Researcher: The target is a SnoaL-like domain-containing protein from Bacillaceae.

Target sequence: MTFRQALTFHLNSVMKKNITDFDSTIHPVSISLVLGNGKLIQSREEFIRFHEDWFADNDWCIEFEVINTRETEQMASALLYVHYDDFDEKGNPYQLNYYLHLLFENVNGKWLLVFDQNTNIR

Starting minibinder: NIEDFNPNFFRGGDFPKNFNDYEYEDPEDREFMRELLGIIEELEAEVSAKEAEGVSDKDPEFRELQYRLYEARKTWAKFFRAREGVPQ

Here is the predicted structure of the unmutated complex.
């Protein structure tokens, strides 16, 4: 599987809210998530649970645009533009646009996510 | 809606409980979050008690309790994402 195929599979798992497919793209030991507010999550269990809860919410939708990628034999990254539609706690619609930076490690020919960073656009 | 909710939805590991009220400058937001987390914690205890007693998931009172917990957790998640951003 090429890096670009692995990236597409990972992004599709988010858009389709498929937690099994999503989990299969995550490194088994090492994953870091930085939220747009700077909060850091490094527990794989917490990382998966956070996405599981998020995917169970049917109200939102998300779209990705790949800005660039960089690839070596062992590591690959993607910078993405994200458009996100959701509703707040009062039921009011809102939209977010942010940058997403993903880092994958090649583990025996399988590209697995090791780092997930979100940067809010003001 | 009570008819199509998933009772395991927003089970929330440590994420909602690890939220620090100092992350919000607005005092109304801080109070809202503190009250909501308190409600969630109380409901979680009630659900756990029913589970430990072996109450059926078809029991109307237990289903209502699960729905209230689901709604509270969903409200928290909506509040969080609108202010703090999404996981991806």
């Amino acid at each position: 599987m090429t890096f670009r195929q692995a990236l597409t599979f990972h992004l599709n798992s988010v858009m389709k809210k498929n937690i099994t497919d999503f989990d299969s793209t995550i490194h088994p030991v090492s994953i870091s998530l930085v939220l747009g507010n700077g909060k850091l999550i490094q527990s794989r269990e917490e990382f998966i649970r956070f996405h599981e809860d998020w995917f169970a919410d049917n109200d939102w939708c998300i779209e990705f645009e790949v800005i660039n990628t960089r690839e070596t034999e062992q590591m690959a990254s993607a910078l993405l533009y994200v458009h996100y539609d959701d509703f707040d706690e009062k039921g009011n619609p809102y939209q977010l646009n942010y940058y997403l930076h993903l880092l994958f490690e090649n583990v025996n020919g399988k590209w697995l996510l090791v780092f997930d960073q979100n940067t809010n656009i003001r | 809606n009570i008819e199509d909710f998933n009772p395991n939805f927003f089970r929330g590991g440590d994420f909602p409980k690890n939220f620090n009220d100092y992350e919000y400058e607005d005092p109304e937001d801080r109070e809202f979050m503190r009250e909501l987390l308190g409600i969630i914690e109380e409901l979680e205890a009630e659900v756990s008690a029913k589970e430990a007693e072996g109450v059926s998931d078809k029991d109307p009172e237990f289903r209502e309790l699960q729905y209230r917990l689901y709604e509270a957790r969903k409200t928290w998640a909506k509040f969080f994402r609108a202010r703090e951003g999404v996981p991806q």

Modeller: All structures and effects discussed here are predicted, and none rests on a binding measurement.

Researcher: What does Lys78→Gly do? This lysine in the binder's third helix forms salt bridges with the target's Asp57, Asp59 and Asp86, and packs against Asp88 and Glu89.

Modeller: The mutant is expected to be a far weaker binder, with no reliable pose. Glycine removes a positive charge from an acidic cluster and may also loosen the helix.

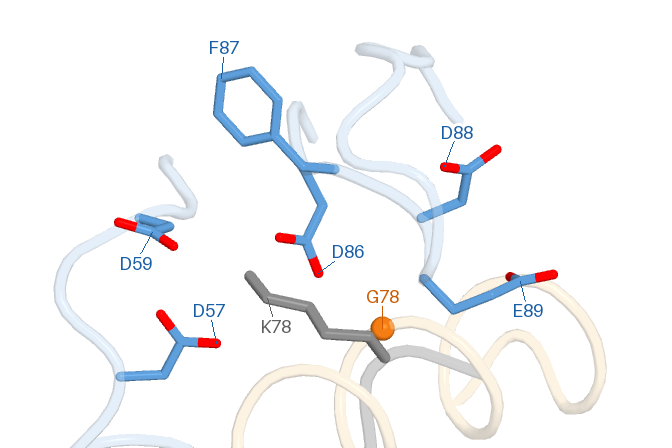
Lys78→Gly near target Asp57, Asp59 and Asp86, with the old side chain gray, the new residue orange and the target blue. These views use one predicted model apiece and draw its polar contacts as dashes; a bond that most other predictions lack is treated as absent in the text.

Researcher: And Gly38→Asp, in the binder's second helix? The glycine has no steady target contact.

Modeller: Predicted binding is about the same. Aspartate makes no lasting contact either, so this position seems to matter little to the interface.

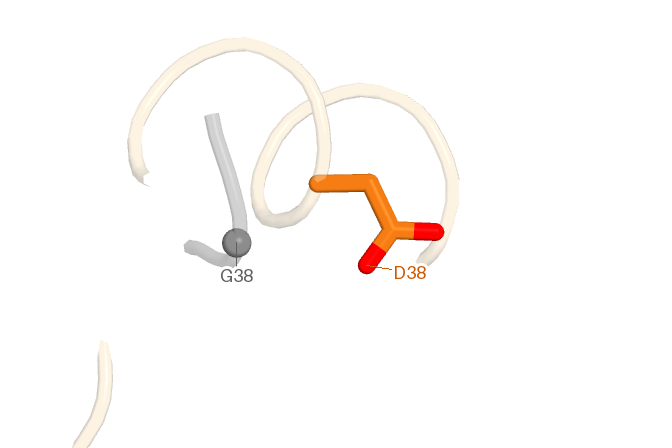
Gly38→Asp, with no target residue close enough to show.

Researcher: The binder's loop residue Phe10 packs on target Asp53 and hydrogen-bonds to it through the backbone. What about Phe10→Met?

Modeller: It is expected to bind much as before. Methionine keeps both interactions, suggesting the ring is dispensable, although binder Glu84 stops packing on target Asn37.

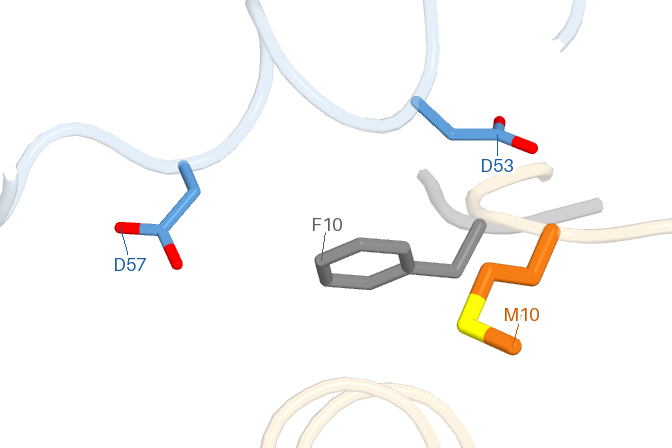
Phe10→Met beside target Asp53 and Asp57.

Researcher: Ala82→Tyr? This alanine in the third helix rests on target Asp88 and Tyr94, with a backbone hydrogen bond to the latter.

Modeller: No real change in affinity is predicted. Tyrosine preserves those contacts, so there appears to be room for a large neutral side chain.

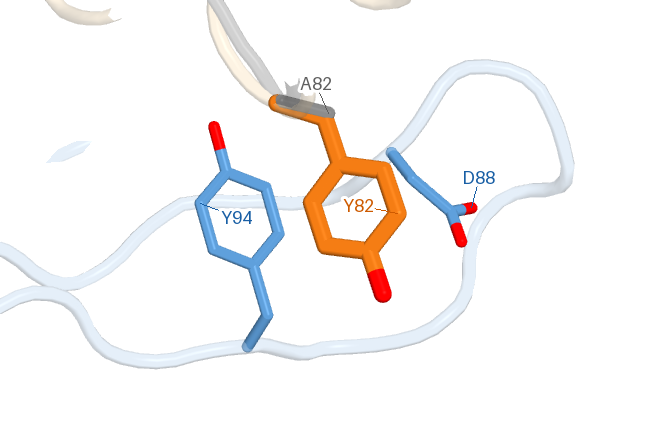
Ala82→Tyr beside target Asp88 and Tyr94.

Researcher: Arg11→Lys alters a binder loop residue that only grazes target Arg49.

Modeller: Expected binding is again similar. Lysine keeps the charge and the marginal contact. The starting sequence is still the best design so far.

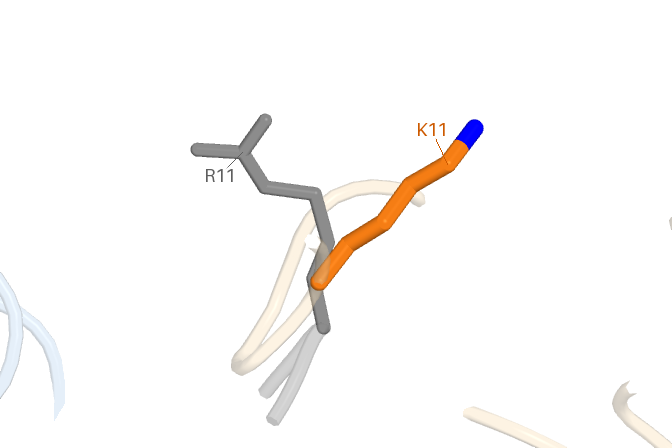
Arg11→Lys, with the old binder laid onto the new pose and no target residue near enough to show.

Researcher: How does Pro16→Glu fare? The proline, in the binder's first helix, has no stable contact with the target.

Modeller: This mutant is expected to be a stronger binder and becomes the best design so far. Glutamate makes no steady contact either. Binder Phe9 and Phe10 gain packing on target Glu52 and Ala56 respectively, while Phe15 leaves target Phe50. Replacing the rigid proline may let this segment settle differently, but the contacts give no direct explanation.

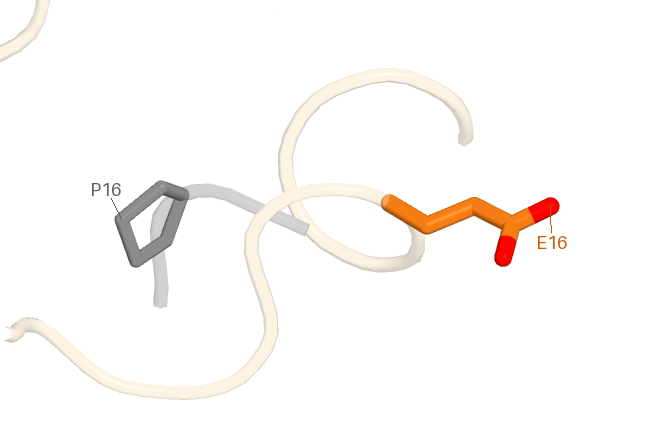
Pro16→Glu, with the old binder laid onto the new pose and no target residue within range.

Researcher: Now take Phe32→Tyr, Lys74→Arg, Glu84→Asp and Pro87→Val together. On the target, Phe32 touches Glu89 and Lys90, Lys74 pairs with Asp59, Glu84 brushes Asn37, and Pro87 lies against Phe50.

Modeller: Binding is expected to stay level, so none is kept. Tyr32 retains its partners, Arg74 adds a salt bridge to target Asp57, and Asp84 gains a backbone hydrogen bond to target Asn120. Val87 packs on target Trp54, Tyr84 and Tyr98, but binder Val86 loses Trp54 and Tyr84. Gains and losses may cancel.

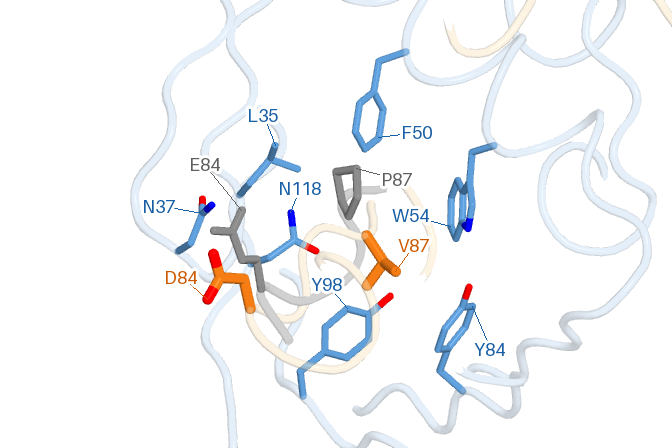
Pro87→Val and Glu84→Asp among target Asn37, Phe50, Trp54, Tyr84 and Tyr98.

Researcher: What about Phe9→Ile? This binder loop residue now packs on target Glu52 and Ala56.

Modeller: A stronger binder is expected, and it takes over as the best design so far. Isoleucine keeps only Ala56, but binder Asn6 joins it there, and binder Asp4 and Arg11 gain backbone hydrogen bonds to target Asn58 and Arg49 respectively. The smaller side chain may let the whole loop lie closer.

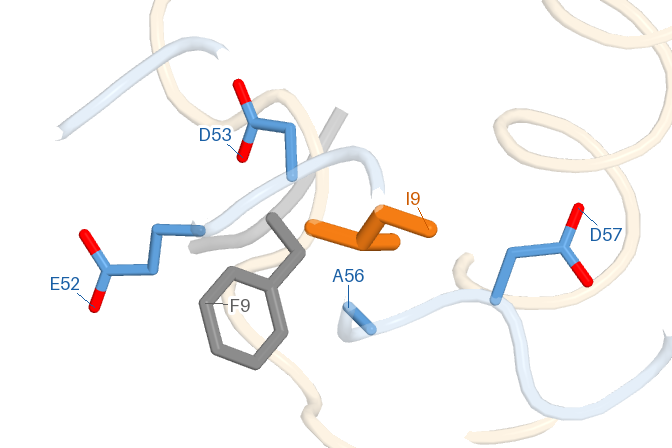
Phe9→Ile near target Glu52, Asp53, Ala56 and Asp57.

Researcher: Tyr24→Phe removes a hydroxyl from a binder loop residue without steady target contact.

Modeller: The mutant is expected to be a weaker binder and is dropped. Phenylalanine also stays off the target, yet binder Asp4 and Asn6 lose their new contacts. The hydroxyl might support the binder's own fold, though the interface cannot show that.

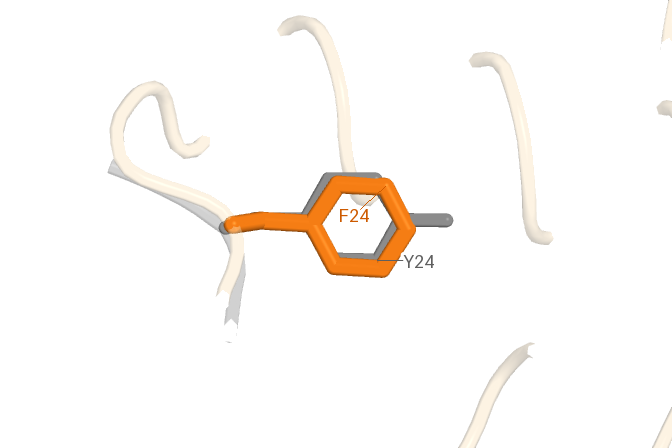
Tyr24→Phe, with no target residue close enough to draw.

Researcher: Consider Phe5→Leu, Phe10→Leu, Lys74→His and Pro87→Arg. On the target, Phe5 skims Asn58, Phe10 holds Asp53, Lys74 contacts Asp57 and Asp59, and Pro87 packs on Leu35, Phe50 and Trp54.

Modeller: The prediction is a much weaker binder, in a shifted pose. Neither leucine holds a steady contact, and His74 loses the salt bridge to target Asp59. Arg87 pairs with target Asp116 and hydrogen-bonds to His51 and Gly36, which apparently cannot compensate. No single mutation can be blamed.

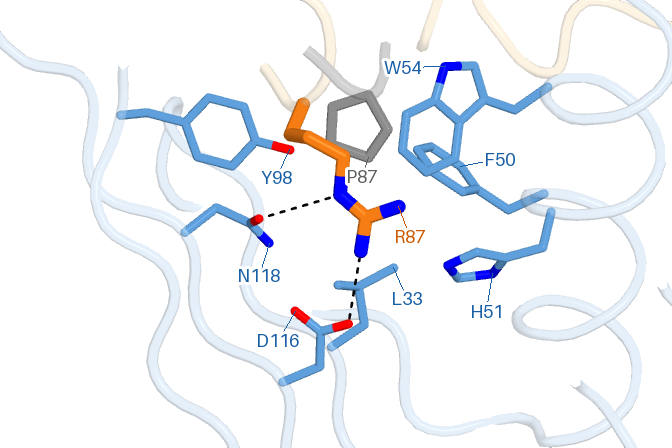
Pro87→Arg among target Phe50, His51, Trp54 and Asp116.

Researcher: And Arg11→Met, Lys74→Tyr, Phe79→Leu and Arg81→Ile? On the target, Arg11 has its backbone bond to Arg49, Lys74 pairs with Asp59, Phe79 packs on Glu89, and Arg81 forms salt bridges with Asp57 and Asp86.

Modeller: This one is expected to be a far weaker binder, and no dependable pose emerges. Stripping positive charge from opposite the target's aspartates is a plausible cause, although the individual effects cannot be separated.

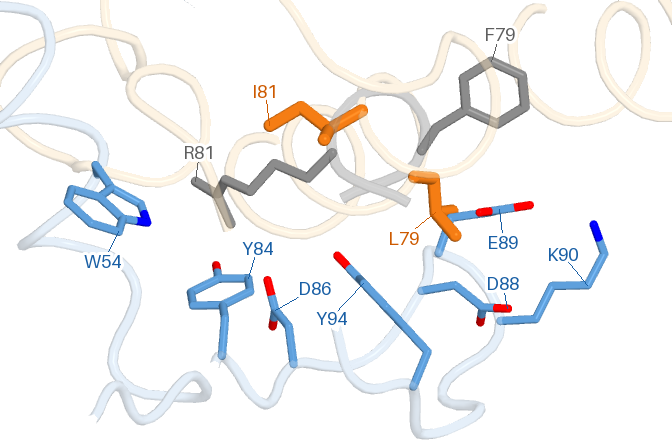
Arg81→Ile and Phe79→Leu, laid onto the earlier design's pose, near target Trp54, Asp86 and Glu89.

Researcher: What of Arg11→Pro, Phe32→Ile, Lys74→His and Val86→Ala? On the target, Arg11 bonds to Arg49, Phe32 touches Glu89, Lys74 pairs with Asp59, and Val86 packs on Tyr84, Leu96 and Tyr98.

Modeller: Expect a much weaker binder. Pro11 loses the backbone bond, Ile32 falls out of contact, and His74 hydrogen-bonds to target Asp57 but gives up Asp59. Ala86 packs on target Tyr98 and Asn118. The losses probably add up, with no one mutation isolated.

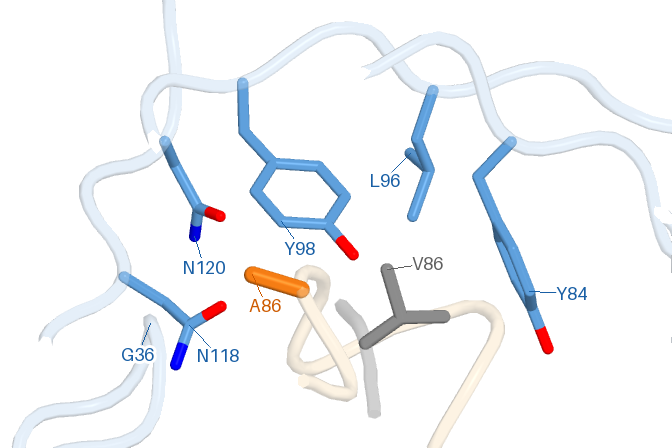
Val86→Ala near target Tyr84, Leu96, Tyr98 and Asn118.

Researcher: Next is Ala82→Glu, where the binder's alanine meets target Asp88 and Tyr94.

Modeller: It is expected to be a far weaker binder, without a trustworthy pose. Since tyrosine fits here, size is an unlikely cause. Repulsion from target Asp88 and nearby Glu89 is more plausible.

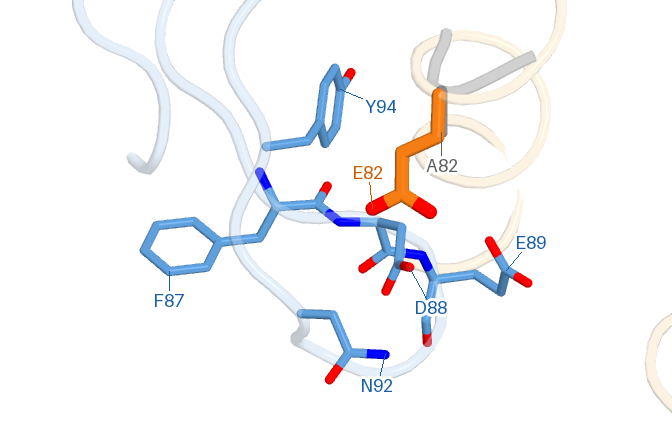
Ala82→Glu, laid onto the earlier design's pose, near target Asp88, Glu89 and Tyr94.

Researcher: Phe32→Met? This ring in the binder's second helix packs on target Glu89.

Modeller: Predicted affinity hardly moves, so the mutation is not kept. Methionine maintains the packing, suggesting a flexible nonpolar chain can serve, though binder Asp29 loses its salt bridge to target Lys90.

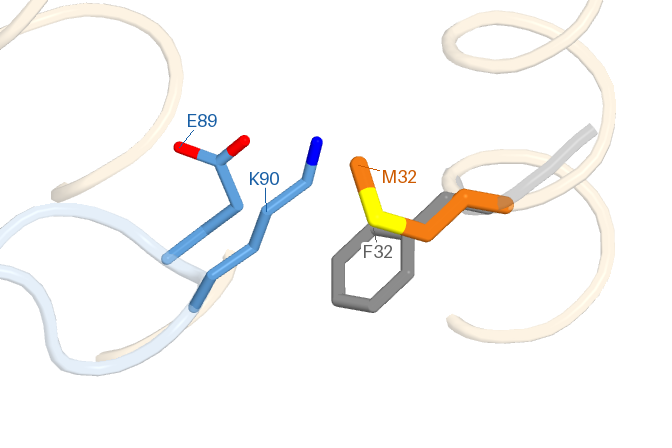
Phe32→Met beside target Glu89 and Lys90.

Researcher: How about Arg83→Tyr? The arginine, in the binder's third helix, forms a salt bridge with target Glu89.

Modeller: A much weaker binder is expected. Tyrosine finds no steady partner, and binder Asp4 and Asn6 lose their contacts too. This acidic stretch of the target probably needs the complementary charge.

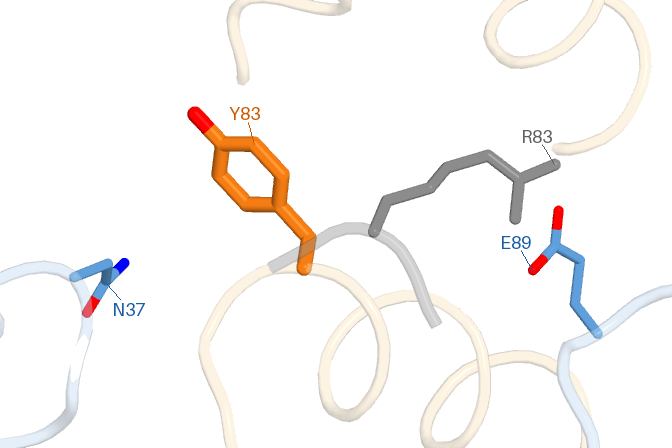
Arg83→Tyr near target Asn37 and Glu89.

Researcher: Suppose we combine Phe10→Met, Arg11→Lys, Ala82→Tyr and Val86→Ala. The old residues touch target Asp53, Arg49, Asp88 with Tyr94, and the Tyr84, Leu96 and Tyr98 patch, respectively.

Modeller: This mutant is expected to be a stronger binder, and all its mutations pass into the best design so far. Met10 and Lys11 keep their contacts, while Tyr82 keeps the packing without the backbone bond. Ala86 packs on target Tyr98 and Asn118 and makes backbone hydrogen bonds to Gly36 and Asn120, and binder Pro87 gains target Tyr84 and Tyr98.

The smaller residue may let the tail sit deeper. However, Val86→Ala never appears alone and also occurs in a much weaker predicted binder. The others were each neutral on the starting design, so credit belongs to the combination.

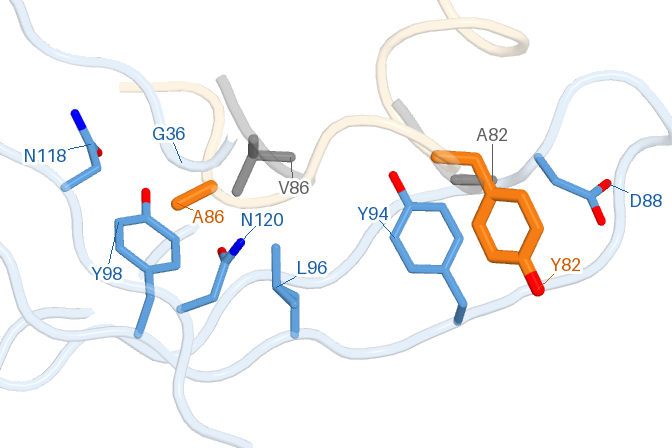
Val86→Ala and Ala82→Tyr near target Gly36, Asp88, Tyr94, Tyr98 and Asn120.

Researcher: What does Phe79→Met do? This ring in the binder's third helix lies against target Glu89.

Modeller: It gives what is expected to be a weaker binder. Methionine still touches Glu89, but binder Arg81 leaves target Tyr84, and binder Gln88 loses target His51 and Phe64. The ring may help position the helix and tail.

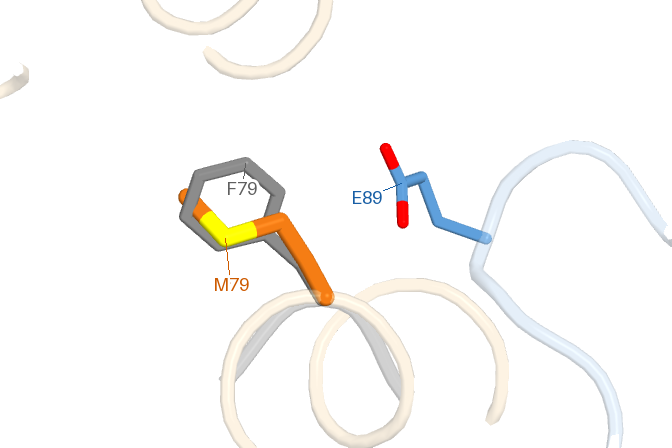
Phe79→Met beside target Glu89.

Researcher: And Asp4→Trp, Phe5→Gln, Ile9→Phe and Glu84→Phe? On the target, Asp4 has a backbone bond to Asn58, Phe5 grazes Asn58, Ile9 packs on Ala56, and Glu84 bonds to Asn37 backbone to backbone.

Modeller: The expectation is a far weaker binder, and the pose moves. Trp4 and Gln5 make no lasting contact, Phe9 still touches target Ala56, and Phe84 packs on target Asn37 without the hydrogen bond. Added bulk may disturb these backbone contacts. Only position 9 has a separate comparison, which favors isoleucine.

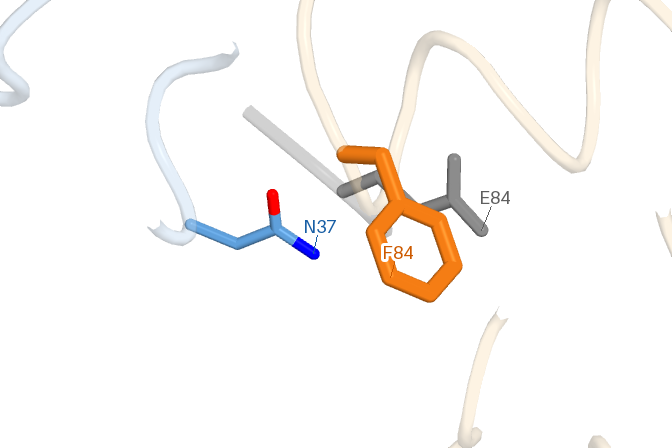
Glu84→Phe beside target Asn37.

Researcher: Asp29→Trp? This aspartate in the binder's second helix pairs with target Lys90 but sits near the like-charged Glu89.

Modeller: The mutant is expected to be a much weaker binder, with no convincing pose. The salt bridge also disappears with Phe32→Met at little predicted cost, so tryptophan's bulk or an effect on the binder's fold may matter more.

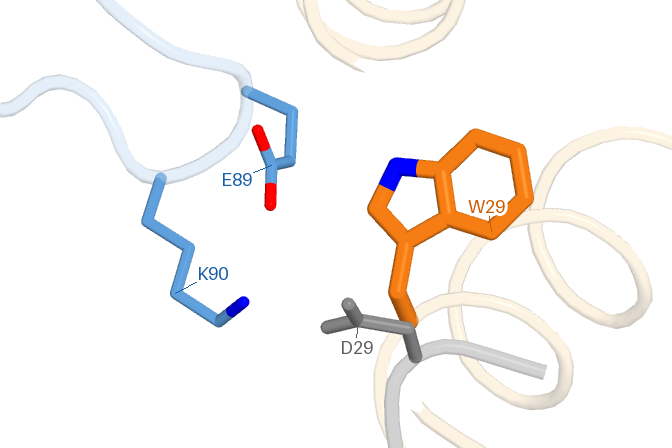
Asp29→Trp, laid onto the earlier design's pose, near target Glu89 and Lys90.

Researcher: Which design is best overall?

Modeller: The one carrying Phe9→Ile, Phe10→Met, Arg11→Lys, Pro16→Glu, Ala82→Tyr and Val86→Ala. It is expected to be a far stronger binder than the start, and its interface is predicted with confidence.

Final sequence: NIEDFNPNIMKGGDFEKNFNDYEYEDPEDREFMRELLGIIEELEAEVSAKEAEGVSDKDPEFRELQYRLYEARKTWAKFFRYREGAPQ

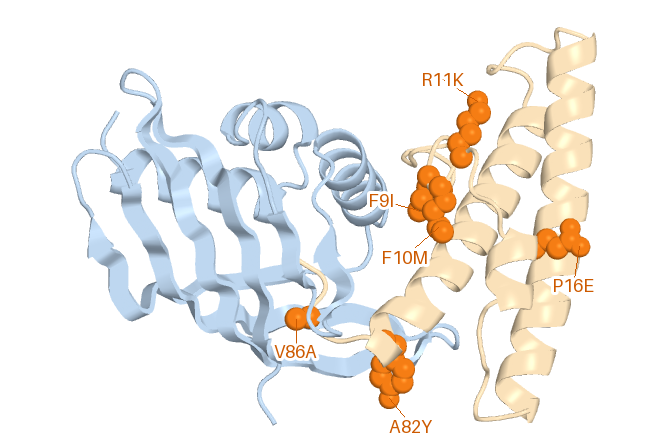
The final complex, with the target pale blue, the binder pale orange and side chains that differ from the start as orange spheres.

Researcher: What does this target want from a binder?

Modeller: Above all, the predictions favor positive side chains facing the target's Asp57, Asp59, Asp86 and Glu89. Binder Lys78 and Arg83 have the clearest support, while the evidence for Lys74 and Arg81 comes from combined mutants. On the same helix, they favor phenylalanine at 79 and a neutral residue at 82.

In the binder's tail, the favored arrangement is Ala86, Pro87 and Gln88 against the aromatic patch of target Trp54, Tyr84 and Tyr98, with backbone bonds to Gly36, Asn118 and Asn120. In the opening loop, isoleucine is preferred to phenylalanine against target Ala56, and either methionine or phenylalanine suits binder position 10. Away from direct contact, Glu16 and Tyr24 are favored.

The predictions argue against removing positive charge opposite the acidic patch, placing glutamate at binder position 82, or putting tryptophan at 29.